Client: The target is a replication initiator A N-terminal domain-containing protein from Erysipelotrichales.

Its sequence: MICYDKNDIKDLKNHEDKYYMPNALFDTMQYKLVRLEVKWAYVACLNVMLKTPLYDYDGFAYIKDDHPQMIEVLKDLAHKNVDQQKIDGYIQELEDCGLAQRKGRNIYLKKISNIF

The starting minibinder, 82 residues long: SLKKEVRTTLKMIQATLSDIADVIDKSKLDKKLSKAESVFNSDLSDKEKLKKLSEYHAEAMEAYEDAEDKQMAAAKEAVAAQ

Co-folded model of the target and the binder:
């Protein structure tokens, strides 16, 4: 799976919602086994990345694993309080299911496929 | 803007209910979806729409948590029965 790069971030910044939510994450069998709370963590990471992207040498976007806006965005999406320990657990689940990749403290997201 | 928040809240309700669509009673599922869509399409102000849809989103997440708890309890009983 391919990570979001600078061009992908530029294209997605023009979304018309409060949070960009990839439809295929929620409505395809490919991601059916991903827990809803982990899907919310993906969406939170993606939207923090869209607002404050960082780029590595190869032009791939990432966020820090302790970005302070993660708590607020996840509280909004999941309707419950989360702390950093819970966020760390969600990031680990994202890596385990192949939706994120960690490099040190940098979290990269794998792009959601819209193709059947 | 409030219009963006209203639209996003409806999408969150839809995503949550889609996650449990195969384990929730179909009549309950259809009712939850229908009332959220009715509010979204109504003549209410965006402020009132957001208030109602936020309540429906909380209810949808409660339904998700209940379904998750029942599935975990059933899995634990199945393992214990082996």
């Amino acid at each position: 799976m391919i990570c979001y790069d600078k061009n992908d971030i530029k294209d997605l910044k023009n979304h018309e919602d409060k949070y960009y939510m990839p439809n295929a994450l929620f409505d395809t069998m490919q991601y059916k086994l991903v827990r809803l709370e982990v899907k919310w963590a993906y969406v939170a990471c993606l939207n923090v990345m869209l607002k404050t992207p960082l780029y590595d040498y190869d032009g791939f976007a990432y966020i820090k694993d302790d970005h302070p806006q993660m708590i607020e965005v996840l509280k909004d999406l999941a309707h419950k309080n989360v702390d950093q320990q819970k966020i760390d657990g969600y990031i680990q689940e994202l890596e385990d299911c192949g939706l994120a990749q960690r490099k040190g403290r940098n979290i990269y997201l794998k792009k959601i496929s819209n193709i059947f | 803007s409030l219009k963006k928040e209203v639209r996003t809240t409806l999408k969150m309700i839809q995503a949550t209910l889609s996650d449990i669509a195969d384990v929730i009673d179909k009549s309950k599922l259809d009712k939850k979806l229908s009332k959220a869509e009715s509010v979204f399409n109504s003549d209410l102000s965006d402020k009132e729409k957001l208030k109602k849809l936020s309540e429906y989103h909380a209810e949808a997440m409660e339904a998700y948590e209940d379904a998750e708890d029942k599935q975990m309890a059933a899995a634990k009983e199945a393992v214990a029965a082996q």

What is the site like?

Consultant: It combines hydrophobic target residues, including Met21, Phe26, Leu36 and Trp40, with charged ones such as Asp17, Lys18 and Lys80. The binder meets it mainly through helices 1 and 3. All structures and effects on binding here are computed, not measured.

Client: Each variant builds on the current lead, initially the starting design. What does A15G do?

Consultant: It is predicted to be very damaging. Binder Ala15, in helix 1, rests against target Phe26, and with glycine no reliable pose emerges. Losing that contact or loosening the helix could be responsible.

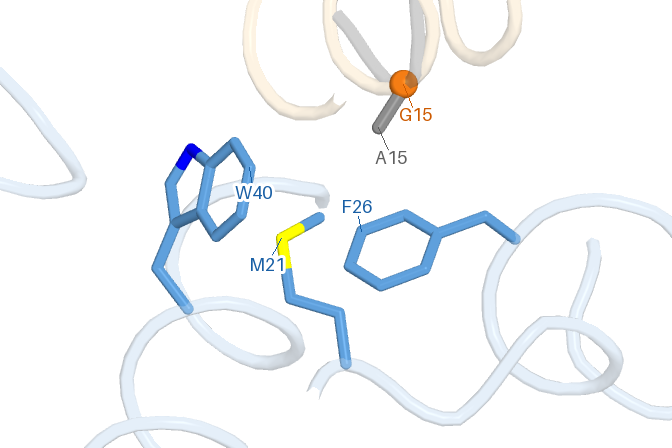
A15G, overlaid on the earlier pose, with the old side chain gray, the new residue orange and target Met21, Phe26 and Trp40 blue. Each close-up shows one of several predicted models, with close polar atoms joined by dashes; a bond that most other predictions lack is treated as absent in the text.

Client: And A15F?

Consultant: Predicted affinity is higher, making this the current lead. The ring keeps target Phe26 and also reaches Met21, Asn23 and Trp40, probably covering a largely hydrophobic patch that alanine leaves open.

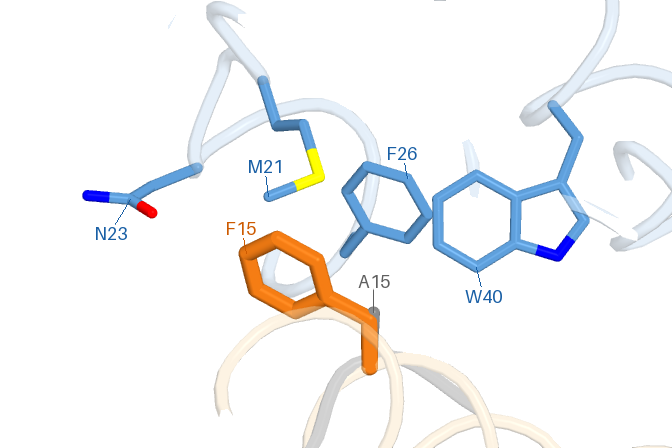
A15F beside target Met21, Asn23, Phe26 and Trp40.

Client: What about K47E/A78E?

Consultant: The pair is predicted to be tolerated, without gain, so it is not kept. Neither helix 3 position holds a steady contact with the target before or after.

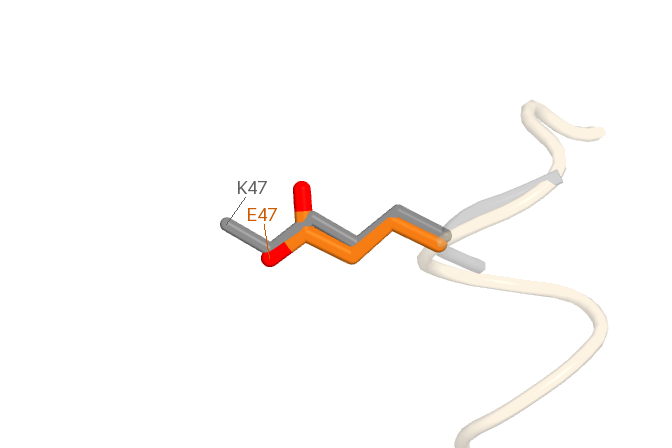
K47E, with no target residue near enough to draw.

Client: How does R7M/M61F fare?

Consultant: Predicted affinity is much lower. Binder Arg7 forms a salt bridge with target Asp17 and a hydrogen bond to the Glu16 backbone, whereas uncharged methionine only grazes Asp17. In helix 3, Phe61 trades target Trp40 for Lys80. Either replacement could be at fault.

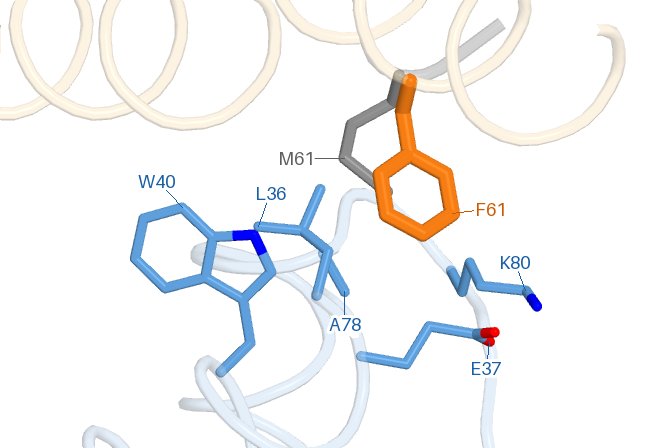
M61F among target Leu36, Glu37, Trp40, Ala78 and Lys80.

Client: What happens with M12K/Y64W?

Consultant: This is predicted to be severely damaging. Binder Met12 nestles against target Met21, Trp40 and Leu77, while binder Tyr64 lies on target Leu36 and Glu37. The variant has no dependable pose. A charge in hydrophobic surroundings is a plausible cause, though tryptophan's bulk may contribute.

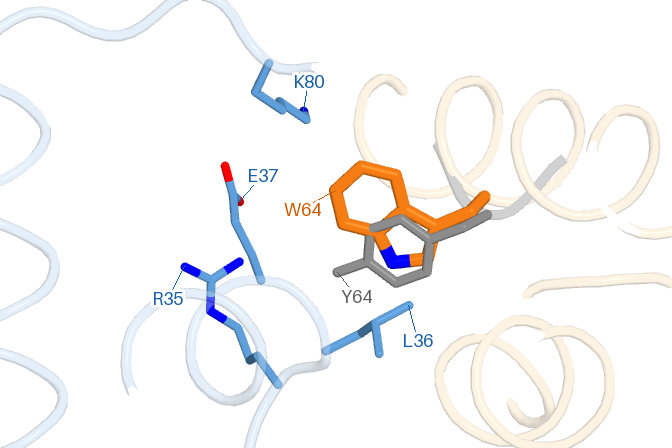
Y64W with target Arg35, Leu36, Glu37 and Lys80.

Client: And D19Q/S54D?

Consultant: The pair is predicted to be advantageous, and both join the current lead. Binder Asp19 touches only target Leu36; glutamine adds hydrogen bonds to target Lys39 and the Phe26 backbone. In helix 3, Ser54 merely brushes target His79, while aspartate hydrogen-bonds to it. Better polar pairing at either position may explain the gain.

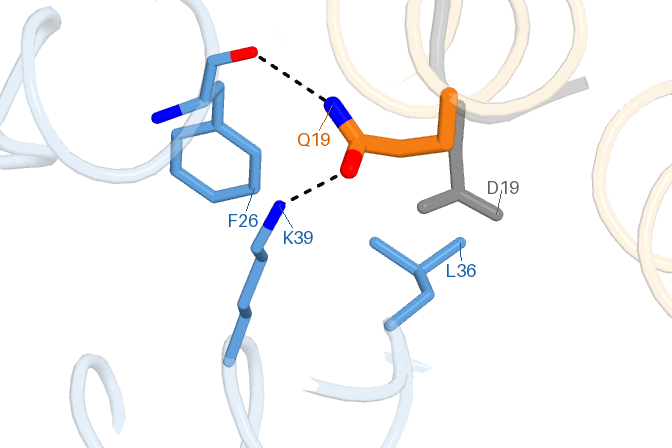
D19Q near target Phe26, Leu36 and Lys39.

Client: What does F15H/E65D do?

Consultant: Predicted affinity is about the same, so the current lead stays. Binder His15 loses target Trp40, but its ring retains the other neighbours. Binder Asp65, still acidic, preserves the salt bridge to target Lys80.

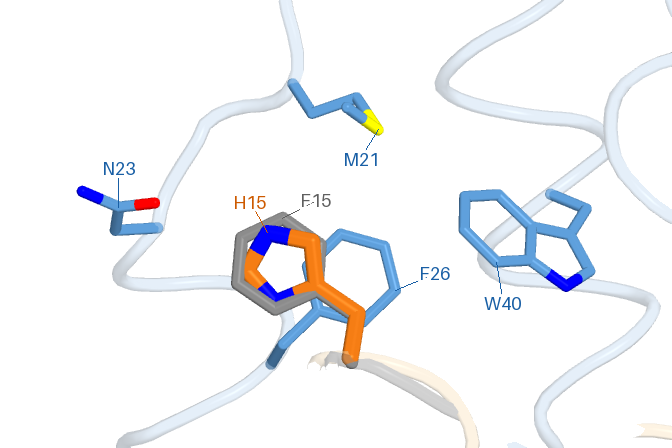
F15H facing target Met21, Asn23, Phe26 and Trp40.

Client: How about T8S/F15L?

Consultant: It is predicted to be tolerated, but is not adopted. Binder Leu15 still covers target Met21, Phe26 and Trp40, suggesting that a ring is optional. Binder Ser8 loses threonine's hydrogen bond to the target Lys18 backbone, while binder Lys11 exchanges its salt bridge with target Asp17 for hydrogen bonds to Asn23 and the Met21 backbone.

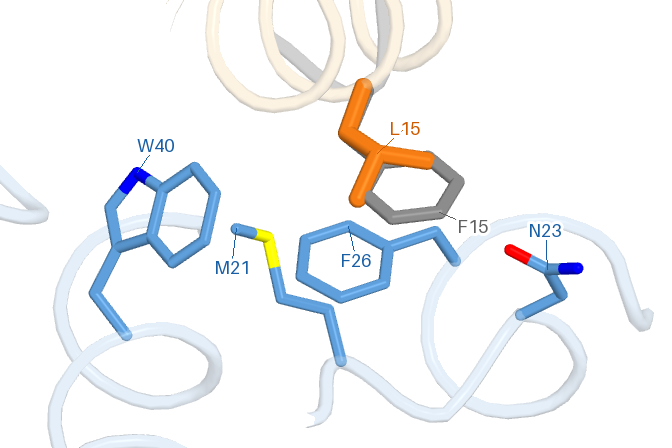
F15L with target Met21, Asn23, Phe26 and Trp40.

Client: And H57V/A58L?

Consultant: Predicted affinity hardly moves, and neither is kept. Binder Val57 gives up histidine's packing and backbone hydrogen bond with target Leu77, though both new side chains touch target His79. Fresh contacts between the binder's C-terminal end and target Met29, Lys32 and Leu33 may compensate.

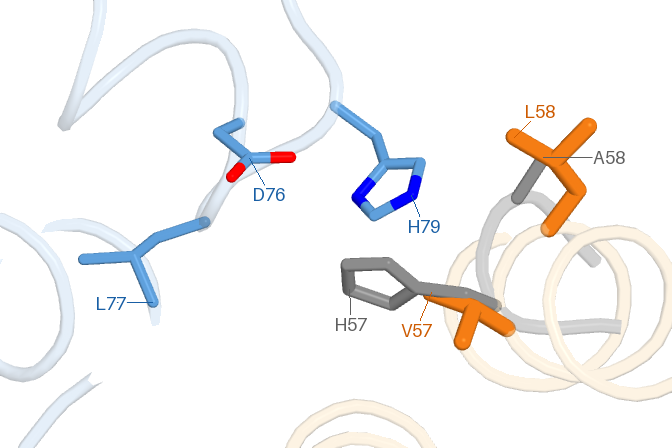
H57V/A58L beside target Asp76, Leu77 and His79.

Client: What about T8S alone?

Consultant: It is predicted to be tolerated, leaving the current lead in place. Binder Thr8 sits against target Lys18 and Tyr19, which the smaller serine only skims. That packing and the backbone hydrogen bond appear dispensable.

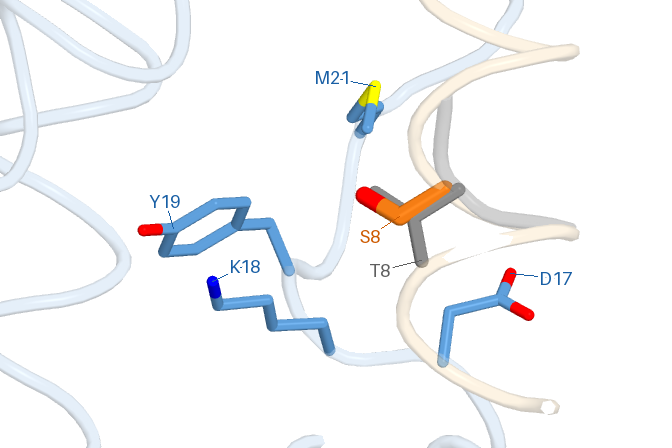
T8S near target Asp17, Lys18, Tyr19 and Met21.

Client: What comes of H57S/E65I?

Consultant: Predicted affinity is essentially unchanged, so these are set aside. Binder Ser57 hydrogen-bonds to target His79 instead of Leu77, while binder Asp54 loses its bonds to that histidine. Binder Ile65 drops the salt bridge to target Lys80 but also removes a negative charge near target Glu37, so the effects may cancel.

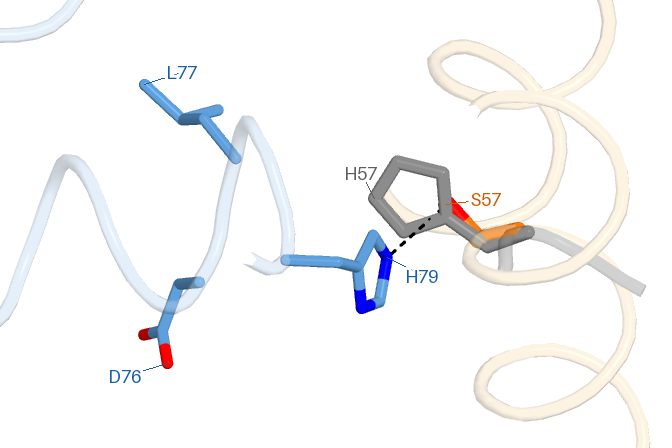
H57S with target Asp76, Leu77 and His79.

Client: And A58L by itself?

Consultant: This replacement is predicted to be tolerated, with no gain to carry forward. Alanine and leucine both touch target His79, and the extra bulk finds no new partner.

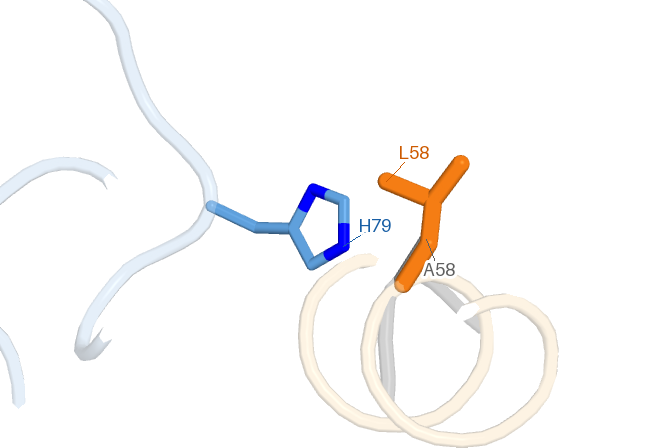
A58L next to target His79.

Client: How does Q19Y/A78E do?

Consultant: Predicted affinity is higher, and this becomes the current lead. Binder Tyr19 gives up glutamine's hydrogen bonds and lies along target Arg35, Leu36 and Lys39, whose aliphatic portions can support a ring. Binder Glu78, unlike the alanine, meets target Met29 and forms a salt bridge with Lys32. That glutamate makes no steady contact in K47E/A78E, so its role may depend on context. Neither replacement can claim the gain alone.

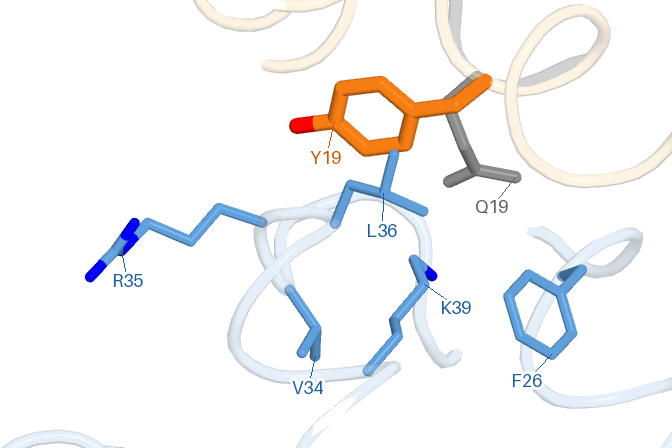
Q19Y among target Phe26, Val34, Arg35, Leu36 and Lys39.

Client: What about M12Y/Y64M?

Consultant: It is predicted to be highly damaging. Binder Tyr12 touches target Tyr19 but loses methionine's contact with Trp40. Binder Met64 keeps target Leu36 but loses the packing and hydrogen bond with Glu37. A rigid ring may fit poorly at position 12, or position 64 may miss its tyrosine.

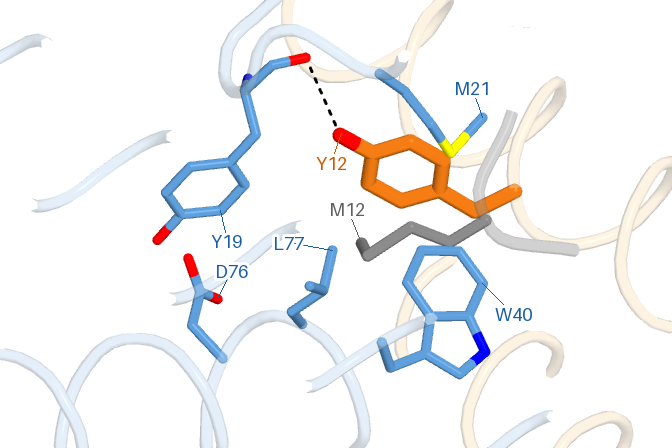
M12Y with target Tyr19, Met21, Trp40, Asp76 and Leu77.

Client: And F15H/Y19Q?

Consultant: Predicted affinity is similar, and the current lead stands. Binder His15 keeps phenylalanine's partners, while binder Gln19 regains its hydrogen bonds to target Phe26 and Lys39. Position 19 seems to work through either polar bonding or ring packing.

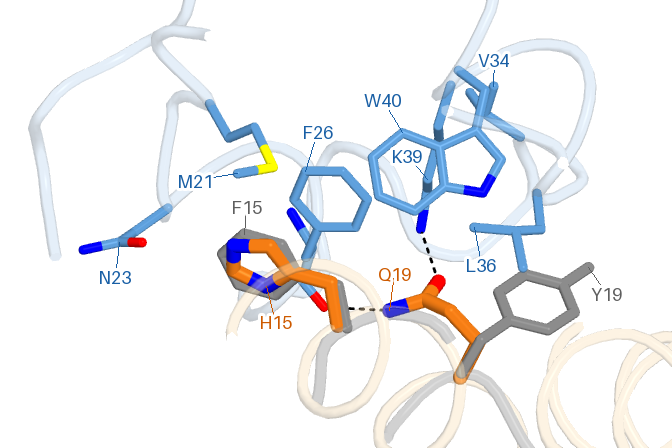
F15H/Y19Q beside target Met21, Asn23, Phe26, Val34, Leu36, Lys39 and Trp40.

Client: What does Y19R/E68L do?

Consultant: Predicted affinity is far lower. Binder Arg19 loses tyrosine's packing and puts a positive charge beside target Lys39, a likely repulsion. Binder Leu68 removes a like charge near target Glu37 but makes no lasting contact, and helix 3 loses some packing against target Lys32, Leu33 and Arg35.

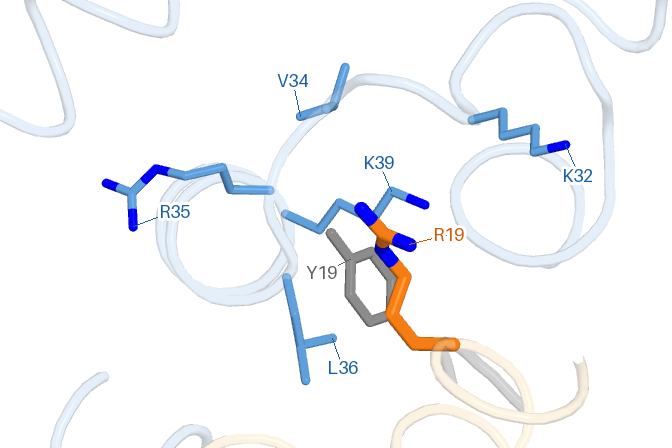
Y19R near target Lys32, Val34, Arg35, Leu36 and Lys39.

Client: How about E5Q/T8R?

Consultant: The pair is predicted to be strongly damaging. Binder Gln5 loses the salt bridge to target Lys18, and binder Arg8 leaves target Lys18 and Tyr19 for Met21. Binder Lys11 also parts from target Asp17. Together, the replacements seem to unsettle helix 1 along this loop.

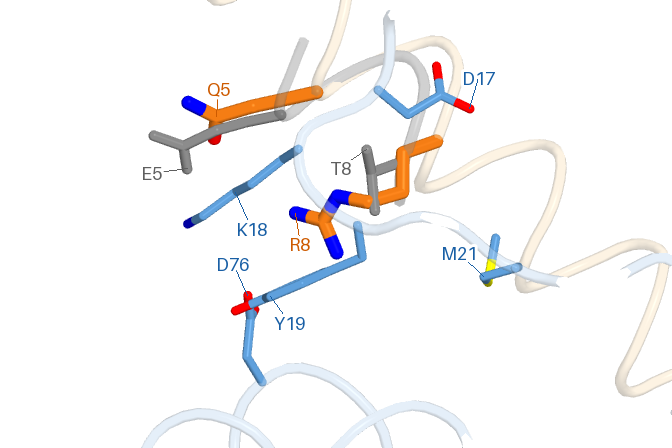
E5Q/T8R with target Asp17, Lys18, Tyr19, Met21 and Asp76.

Client: And T8R/M61V?

Consultant: Predicted affinity is again much lower. Binder Arg8 hydrogen-bonds to the target Asp76 backbone but sits near positive Lys18, and binder Arg7 loses its salt bridge. The shorter binder Val61 scarcely reaches target Ala78, which methionine contacts. With serine tolerated at position 8, arginine's size or charge is suspect, although no variant isolates it.

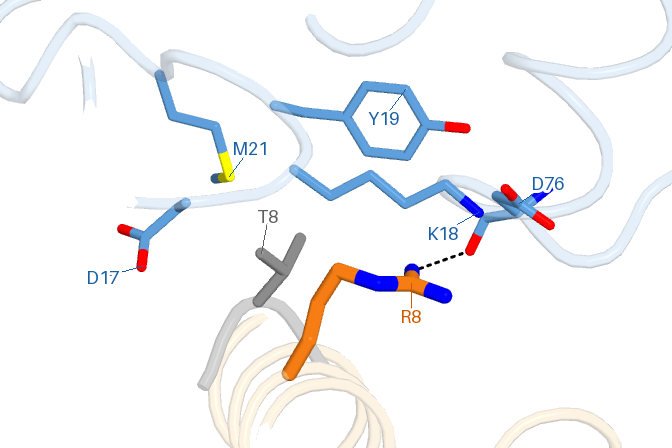
T8R beside target Asp17, Lys18, Tyr19, Met21 and Asp76.

Client: Which design is best overall?

Consultant: The one carrying A15F/D19Y/S54D/A78E, whose predicted affinity is far higher than the starting design's and whose interface is confidently modelled.

Its sequence: SLKKEVRTTLKMIQFTLSYIADVIDKSKLDKKLSKAESVFNSDLSDKEKLKKLDEYHAEAMEAYEDAEDKQMAAAKEEVAAQ

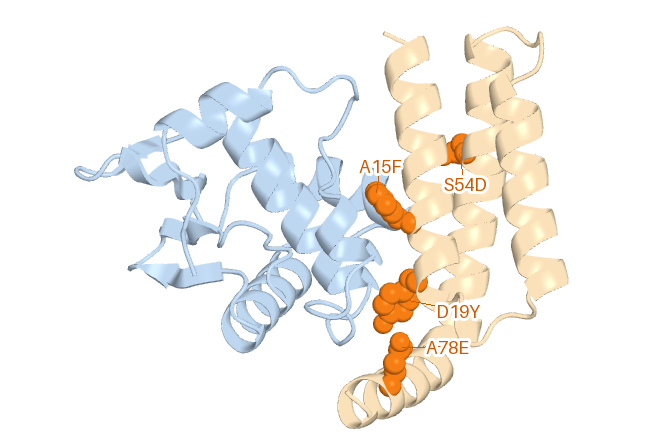
The final complex, with the target pale blue, the binder pale orange and the A15F/D19Y/S54D/A78E side chains as orange spheres.

Client: So what does this target want from a binder?

Consultant: The predictions favor covering target Met21, Phe26 and Trp40 with binder Met12 and a substantial side chain at position 15. Phenylalanine there gives the only isolated gain, and leucine or histidine appears acceptable. Around that core, they favor binder Tyr19 or Gln19 near target Lys39, binder Asp54 at target His79, and binder Glu78 at target Lys32.

They also favor keeping binder Glu5 and Arg7 opposite target Lys18 and Asp17, a small residue at binder position 8, and Met61 and Tyr64 in helix 3, though most of that evidence comes from paired replacements. Binder positions 47, 57, 58 and 65 look permissive. The choices to avoid are glycine at 15 and, less certainly, lysine or tyrosine at 12 and arginine at 8 or 19, near the target's lysines.